Varying an antibody against an OmpR/PhoB-type domain

The target is an OmpR/PhoB-type domain-containing protein from Mesorhizobium, and the sequence used here may be just one domain of it. The site of interest comprises helical surface and an adjoining loop.

Target sequence: MTCPCCNQPVTAPMLADLIGDRSIGGLDAAVLSAVWRGKGMAVATERLFDAMYADDPDGGPSPTRMYKYLRRSVTRLEGLLDGTGWAVVAAGRRHSGYRLTMHRQEIDLAHNG

The starting binder is an antibody Fv: VH: QVQLVQSGAEVKKPGASVKVSCKAFGYISSEDAIHWVRQAPGQGLEWVGWIMIGIGRTKYAQKFQGRVTMTRDTSISTAYMELSRLRSDDTAVYYCAREDFPLETDALPVWGQGTMVTVSS VL: DIQMTQSPSSVSASVGDRVTIACRASQDISDALNWYQQRPGKAPQLLIYAASRLHSGVPSRFSGSGSGTDFTLTINSLQPEDFATYYCQQDYSYRYTFGGGTKLEIK

In silico complex, binder last:
Amino acid sequence: MTCPCCNQPVTAPMLADLIGDRSIGGLDAAVLSAVWRGKGMAVATERLFDAMYADDPDGGPSPTRMYKYLRRSVTRLEGLLDGTGWAVVAAGRRHSGYRLTMHRQEIDLAHNG
Amino acid sequence: QVQLVQSGAEVKKPGASVKVSCKAFGYISSEDAIHWVRQAPGQGLEWVGWIMIGIGRTKYAQKFQGRVTMTRDTSISTAYMELSRLRSDDTAVYYCAREDFPLETDALPVWGQGTMVTVSS
Amino acid sequence: DIQMTQSPSSVSASVGDRVTIACRASQDISDALNWYQQRPGKAPQLLIYAASRLHSGVPSRFSGSGSGTDFTLTINSLQPEDFATYYCQQDYSYRYTFGGGTKLEIK
């Protein structure tokens, strides 16, 4: 079970450490967890909404807010994941979802000695 | 300019179903939602539900659960509302209305002209 | 559902008057309140969104205020074309709800 971009393992304990180390919470944690389970494959926006609002019996706020909050979480994750090598990027047809990736160059820089 | 054009008036008997269409002209985004709102003669506005155009997700007011179905056909920019097991108190003008994703407002700035549905025996 | 209570249900006023319409939500809805005007035989038209923001093309004699549970629509210097019914509506919840409406009659 590895990221298709960098072949590193994508495991639940690794995610928990990342969330704890970077103090990732709320909707941001929900989005990250969802793409993490996707293991580098595109996770459709509908599945991301399911994850973000899993505990909401109404399934989330208004449609405009659902899209707004998803974009805001992705933007915050770009900052929260800075320096980790992990990223959440747009994926799928017409950017219909997001996926987990890791930049191989960041890993190589750590060993480029 | 964005415009919503609805199908024509309908007369139905109790127990029948009605399907109202709402065609969008102008720009429409996959992130748009179409709401349906009805108004019985001489009464106020009543929200029926919405459909997200891009993913097809729907939400309905509790009183309409089980009787309403909202769909869309993105190839012709048209949303539909079907109400089944009609009763005389479903007689109303049915409006479609649009959230405006490019402006990121949750309000309903664009409305169709309305479709009168009359349910009578 | 969030209940929206409008008052008064109707009001008669003269051209040039200042009219105030109240809307109360059954719970805190922050500023997630919109106002619509509906002229007889026409679809509703958005006047104000986010409690106080004037929609494009709406005359400046219209203003909105409030937050939380109590909201107000004010029409300064009433004009003949303002004869209509006014509705508040909350978008705090995915299940939008409307107030009962206020019919404004011009003397």

On the target, Glu46, Phe49 and Asp50 are helical, Pro57 to Ser62 form a loop, and another helical stretch runs from Pro63 to Arg71. Antibody residues are marked HC for heavy chain or LC for light chain, and unmarked residues belong to the target. Numbering is sequential along each chain and follows no antibody scheme. All structures and binding effects here come from computation, not experiment.

Round 1 changes HC isoleucine 55 to leucine and HC arginine 57 to alanine, both in CDR-H2, and the pair is predicted to be severely damaging. In the starting design, HC Ile55 rests against Glu46 and Phe49, while HC Arg57 forms a salt bridge with Asp50 and a hydrogen bond to the Glu46 backbone. The variant cannot be placed reliably on the target. Losing a positive charge beside acidic residues is a plausible cause, though the leucine may contribute. The starting design remains the current lead.

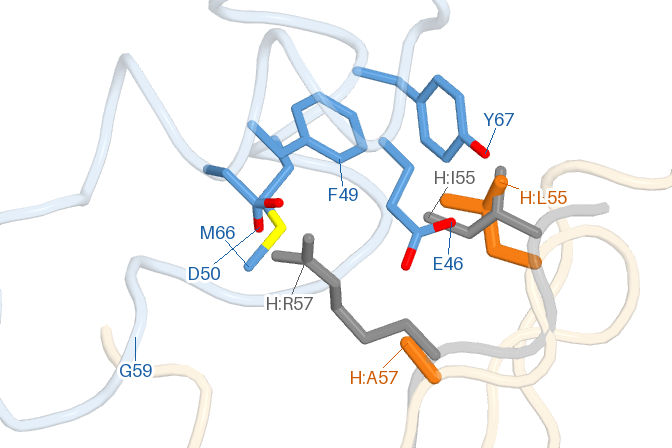
HC isoleucine 55 to leucine and HC arginine 57 to alanine, with old side chains in gray, new ones in orange, and target residues including Glu46, Phe49 and Asp50 in blue. Throughout, dashed lines are the polar contacts of just the one model drawn; the text follows the consensus of the predictions, so the two can differ.

Round 2 combines HC arginine 57 to glutamate with HC phenylalanine 101 to arginine in CDR-H3. This too is predicted to be highly damaging, and the lead is unchanged. No dependable model of the complex emerges, but the old contacts suggest charge repulsion. HC Glu57 would face Asp50, and HC Arg101 would replace a ring that lies against Arg71.

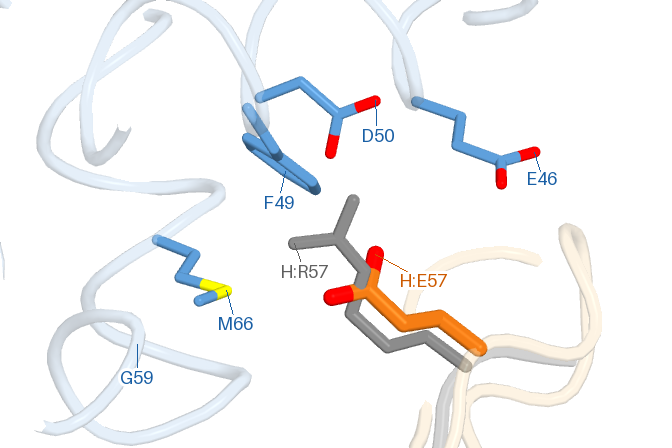
HC arginine 57 to glutamate, with target Glu46, Phe49 and Asp50.

In round 3, LC arginine 95 to histidine in CDR-L3 is predicted to be tolerated, leaving the design about level with the lead. LC Arg95 only grazes Asp58, and the histidine makes no lasting contact, so there seems little to lose in this setting. The change is not kept.

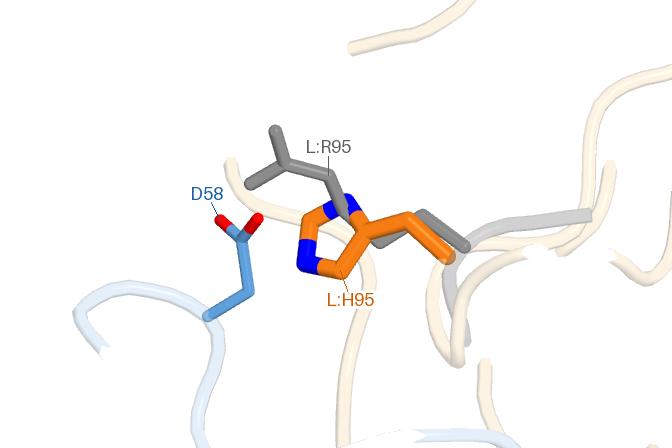
LC arginine 95 to histidine, with target Asp58.

Round 4 takes HC glutamate 31 to phenylalanine in CDR-H1 and HC lysine 59 to histidine in CDR-H2. The predicted effect is strongly damaging, so neither is retained. In the lead, HC Glu31 lies against Tyr67 and pairs with the charge of Arg71, while HC Lys59 donates a hydrogen bond to the Asp58 backbone. Phenylalanine cannot form a salt bridge, and histidine has less reach than lysine. Either could matter, but the variant's position on the target is too uncertain to tell.

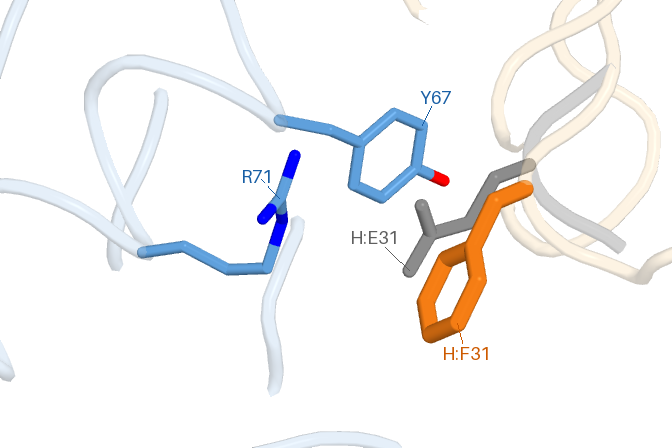
HC glutamate 31 to phenylalanine, with target Tyr67 and Arg71.

Round 5 pairs HC aspartate 106 to arginine in CDR-H3 with LC tyrosine 92 to asparagine in CDR-L3, a combination predicted to be damaging. HC Asp106 hydrogen bonds to Ser62 and forms a salt bridge with Arg65, which LC Tyr92 merely brushes. The variant has no trustworthy bound structure, although an arginine facing Arg65 would probably be repelled. The lead stands.

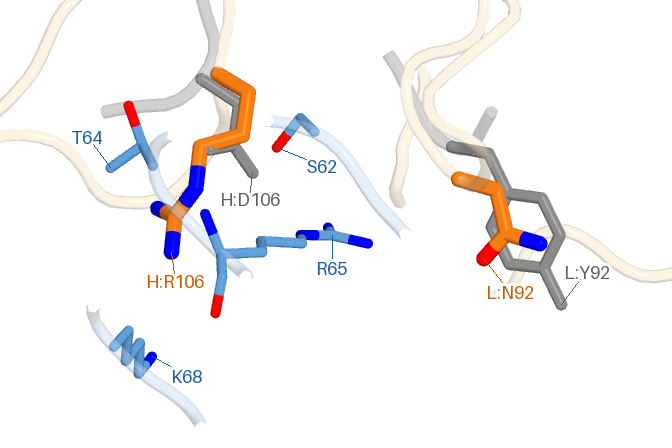
HC aspartate 106 to arginine and LC tyrosine 92 to asparagine, with target Ser62, Thr64, Arg65 and Lys68.

Round 6 changes HC tryptophan 50 to leucine in CDR-H2 and HC phenylalanine 101 to proline. Together they are predicted to be advantageous. HC Leu50 keeps the nonpolar contact with Pro63 using a smaller side chain, while HC Pro101 gives up the contact with Arg71. Elsewhere, HC Arg57 gains a salt bridge with Glu46, and HC Lys59 gains a hydrogen bond to the Pro61 backbone. Less bulk may let CDR-H2 settle more closely, or proline may stiffen CDR-H3, but the effects cannot be separated. Both changes enter the current lead.

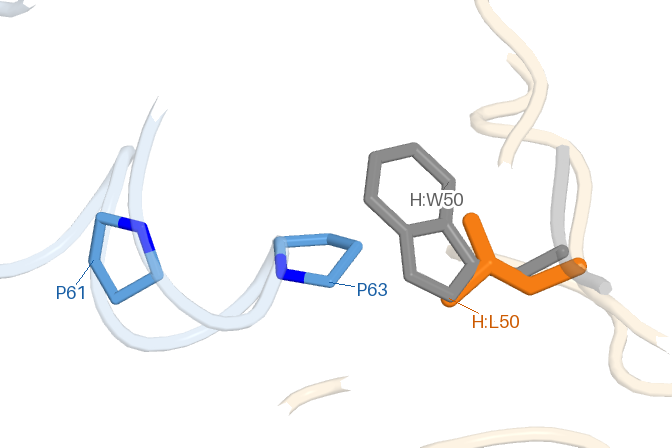
HC tryptophan 50 to leucine, with target Pro61 and Pro63.

In round 7, HC aspartate 100 to threonine in CDR-H3 is predicted to be advantageous. The aspartate has no persistent contact with the target, and the threonine only skims Thr64, while LC Tyr94 picks up a hydrogen bond to Asp58. These small differences do not clearly explain the gain. HC Thr100 is carried forward.

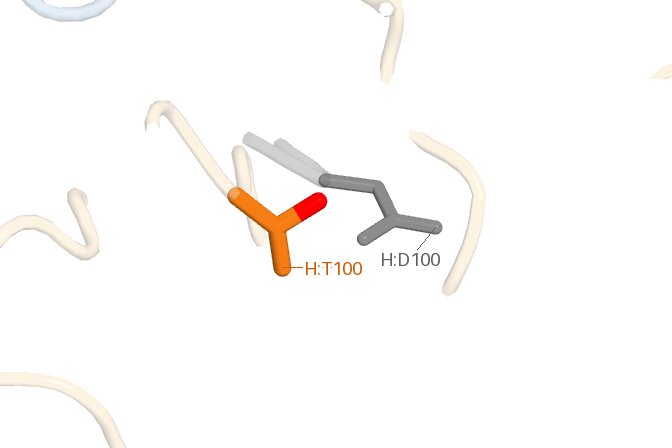
HC aspartate 100 to threonine, with no target residue near enough to draw.

Round 8 introduces HC methionine 52 to isoleucine in CDR-H2 and LC arginine 95 to asparagine. The result is predicted to be very damaging, and both are dropped. HC Met52 nestles among Phe49, Pro63, Met66 and Tyr67, whereas the shorter, branched isoleucine reaches only Pro63 and Tyr67. In the current lead, LC Arg95 forms a salt bridge with Asp58, which asparagine does not replace. HC Glu99 also loses its hydrogen bond to the Thr64 backbone. Poorer filling of the nonpolar patch is a likely factor, but round 3 does not clear the LC change, because that arginine was less engaged then.

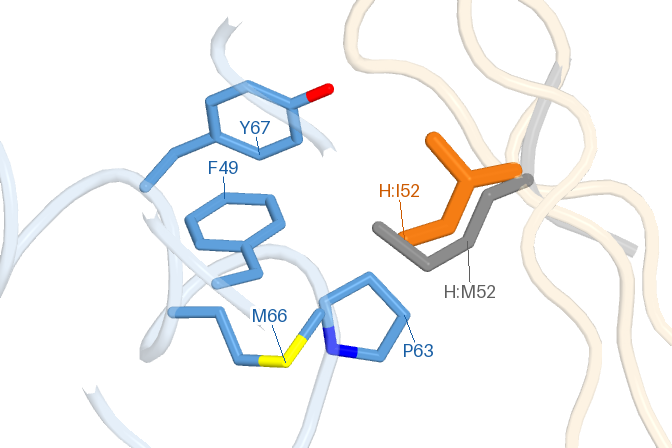
HC methionine 52 to isoleucine, with target Phe49, Pro63, Met66 and Tyr67.

Round 9 changes HC aspartate 106 to glycine, which is predicted to be advantageous and joins the lead. The aspartate's hydrogen bond to Thr64 and salt bridge with Arg65 disappear. The antibody shifts on the target, and the glycine backbone hydrogen bonds to Ser62. HC Glu99 gains a hydrogen bond to Ser62 and close contact with Thr64, and HC Arg57 settles against Glu46. Meanwhile HC Ile55 leaves Phe49, and HC Lys59 loses its bonds to the loop backbone.

Removing the side chain seems to permit a fit worth more than the lost contacts. That reading also suits round 5, where the same position held a bulky arginine.

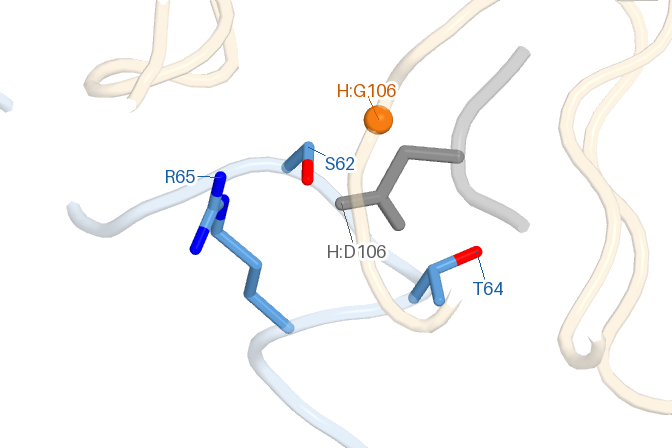
HC aspartate 106 to glycine, with target Ser62, Thr64 and Arg65.

Round 10 couples HC arginine 57 to tyrosine with LC tyrosine 94 to alanine in CDR-L3. These changes are predicted to be damaging and are set aside. HC Tyr57 hydrogen bonds to Asp50 but, being neutral, cannot reproduce the salt bridges with Glu46 and Asp50. LC Ala94 keeps the backbone-to-backbone hydrogen bond with Gly60 but no longer covers Gly59. LC Gln27, LC Ser93 and LC Arg95 also lose their hydrogen bonds to Asp58. New contacts from HC Ile55 to Phe49 and from HC Lys59 to Gly59 apparently do not compensate.

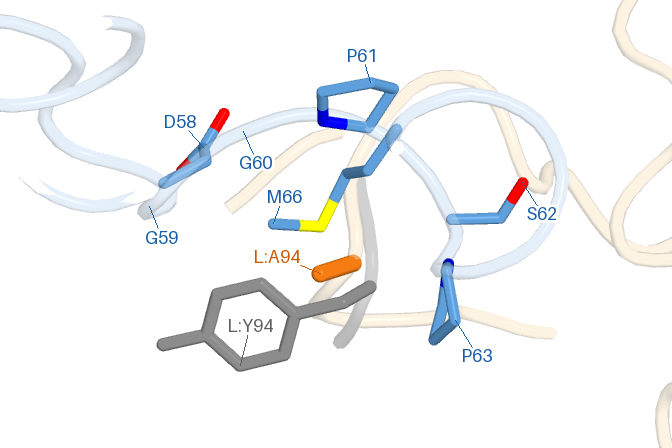
LC tyrosine 94 to alanine, with target residues including Asp58, Gly59 and Gly60.

In round 11, HC glutamate 99 to aspartate in CDR-H3 is predicted to be damaging. HC Glu99 fits against Pro63 and Thr64 and hydrogen bonds to Ser62 and to the side chain and backbone of Thr64. Aspartate retains only the bond to the Thr64 side chain, and LC Gln27 and LC Arg95 let go of Asp58. Since the charge is unchanged, reach is the likely problem. The lead keeps its glutamate.

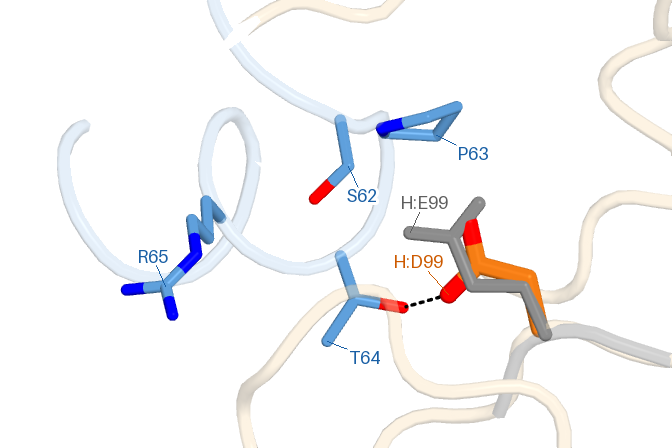
HC glutamate 99 to aspartate, with target Ser62, Pro63, Thr64 and Arg65.

Round 12 changes HC glutamate 99 to isoleucine, with a severely damaging predicted effect. Isoleucine touches Thr64, but its side chain cannot hydrogen bond. The antibody shifts, separating HC Gly106 from Ser62, HC Thr105 from Arg65, and the body of HC Arg57 from Glu46, although HC Thr105 gains a backbone bond to Thr64 and LC Tyr94 meets Asp58. The start of a helix exposes backbone NH groups that suit a carboxylate, which may explain why a nonpolar replacement fares so poorly. The change is discarded.

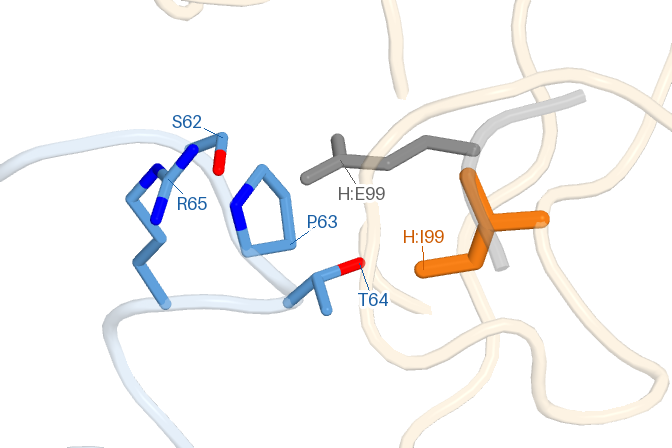
HC glutamate 99 to isoleucine, with target Ser62, Pro63, Thr64 and Arg65.

Round 13 takes HC threonine 105 to tyrosine in CDR-H3. It is predicted to be highly damaging, so the lead stays as it is. Either side chain lies against Arg65, but with tyrosine the bond from HC Gly106 to Ser62 is lost, as are those from LC Gln27 and LC Arg95 to Asp58. The large ring may preserve its own contact while disturbing the fit around it.

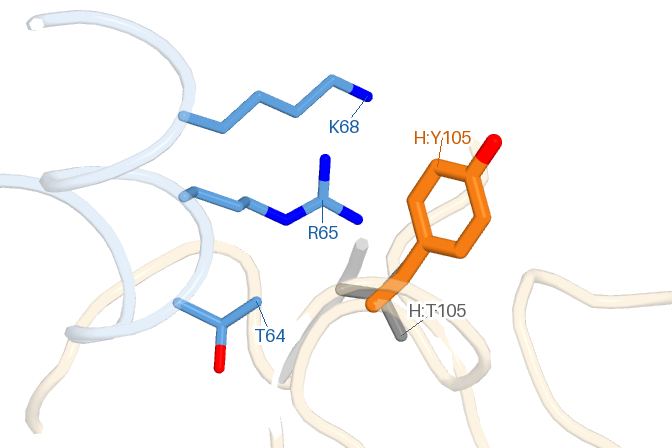
HC threonine 105 to tyrosine, with target Thr64, Arg65 and Lys68.

In round 14, LC aspartate 91 to asparagine and LC arginine 95 to tyrosine, both in CDR-L3, are together predicted to be strongly damaging. LC Asp91 forms a salt bridge with Arg65 and LC Arg95 hydrogen bonds to the Asp58 backbone, whereas neither replacement holds a stable contact. HC Arg57 also loses Glu46 and HC Thr105 loses Arg65, although HC Ile55 regains Phe49. With HC Asp106 already gone, Arg65 is left without an acidic partner, which may account for part of the loss. Neither change is kept.

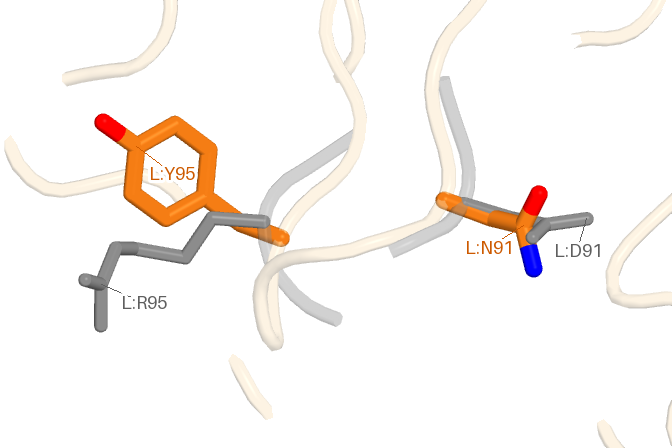
LC aspartate 91 to asparagine and LC arginine 95 to tyrosine, with the old antibody overlaid on the new pose and no target residue near enough to draw.

The best design overall is the lead from round 9. It carries HC tryptophan 50 to leucine, HC aspartate 100 to threonine, HC phenylalanine 101 to proline and HC aspartate 106 to glycine. It is predicted to be far better than the starting antibody, and its interface is modelled with confidence.

Its sequence is: VH: QVQLVQSGAEVKKPGASVKVSCKAFGYISSEDAIHWVRQAPGQGLEWVGLIMIGIGRTKYAQKFQGRVTMTRDTSISTAYMELSRLRSDDTAVYYCARETPPLETGALPVWGQGTMVTVSS VL: DIQMTQSPSSVSASVGDRVTIACRASQDISDALNWYQQRPGKAPQLLIYAASRLHSGVPSRFSGSGSGTDFTLTINSLQPEDFATYYCQQDYSYRYTFGGGTKLEIK

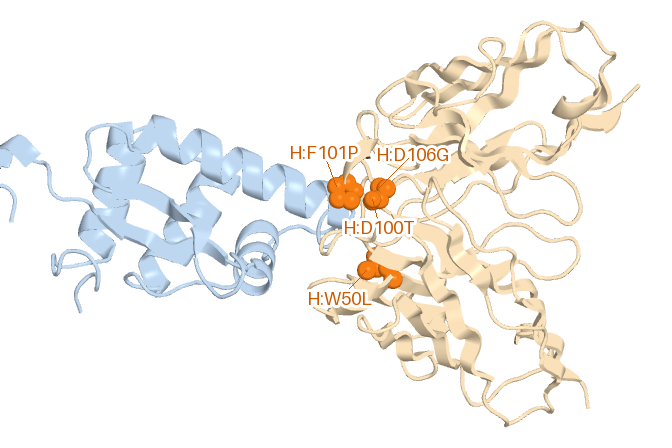
The whole final complex, with the target in pale blue, the antibody in pale orange and side chains that differ from the start as orange spheres.

Against this target, the predictions favor a binder that matches each charged region: HC Arg57 for Glu46 and Asp50, LC Asp91 for Arg65, and HC Glu31 for Arg71. They also favor flexible nonpolar contact from HC Met52 across Phe49, Pro63 and Tyr67, with HC Leu50 on Pro63, and a hold on the Asp58 to Gly60 loop from the ring of LC Tyr94 and the polar LC Arg95. Support for these choices comes from contacts and paired changes, so their individual weights are uncertain.

The clearest preferences lie in CDR-H3: a long acidic side chain at HC 99 to reach Ser62 and Thr64, threonine over aspartate at HC 100, a compact residue at HC 105, and glycine at HC 106. The predictions argue against shortening HC Glu99 or making it nonpolar, adding bulk at HC 105 or HC 106, and placing like charges opposite each other.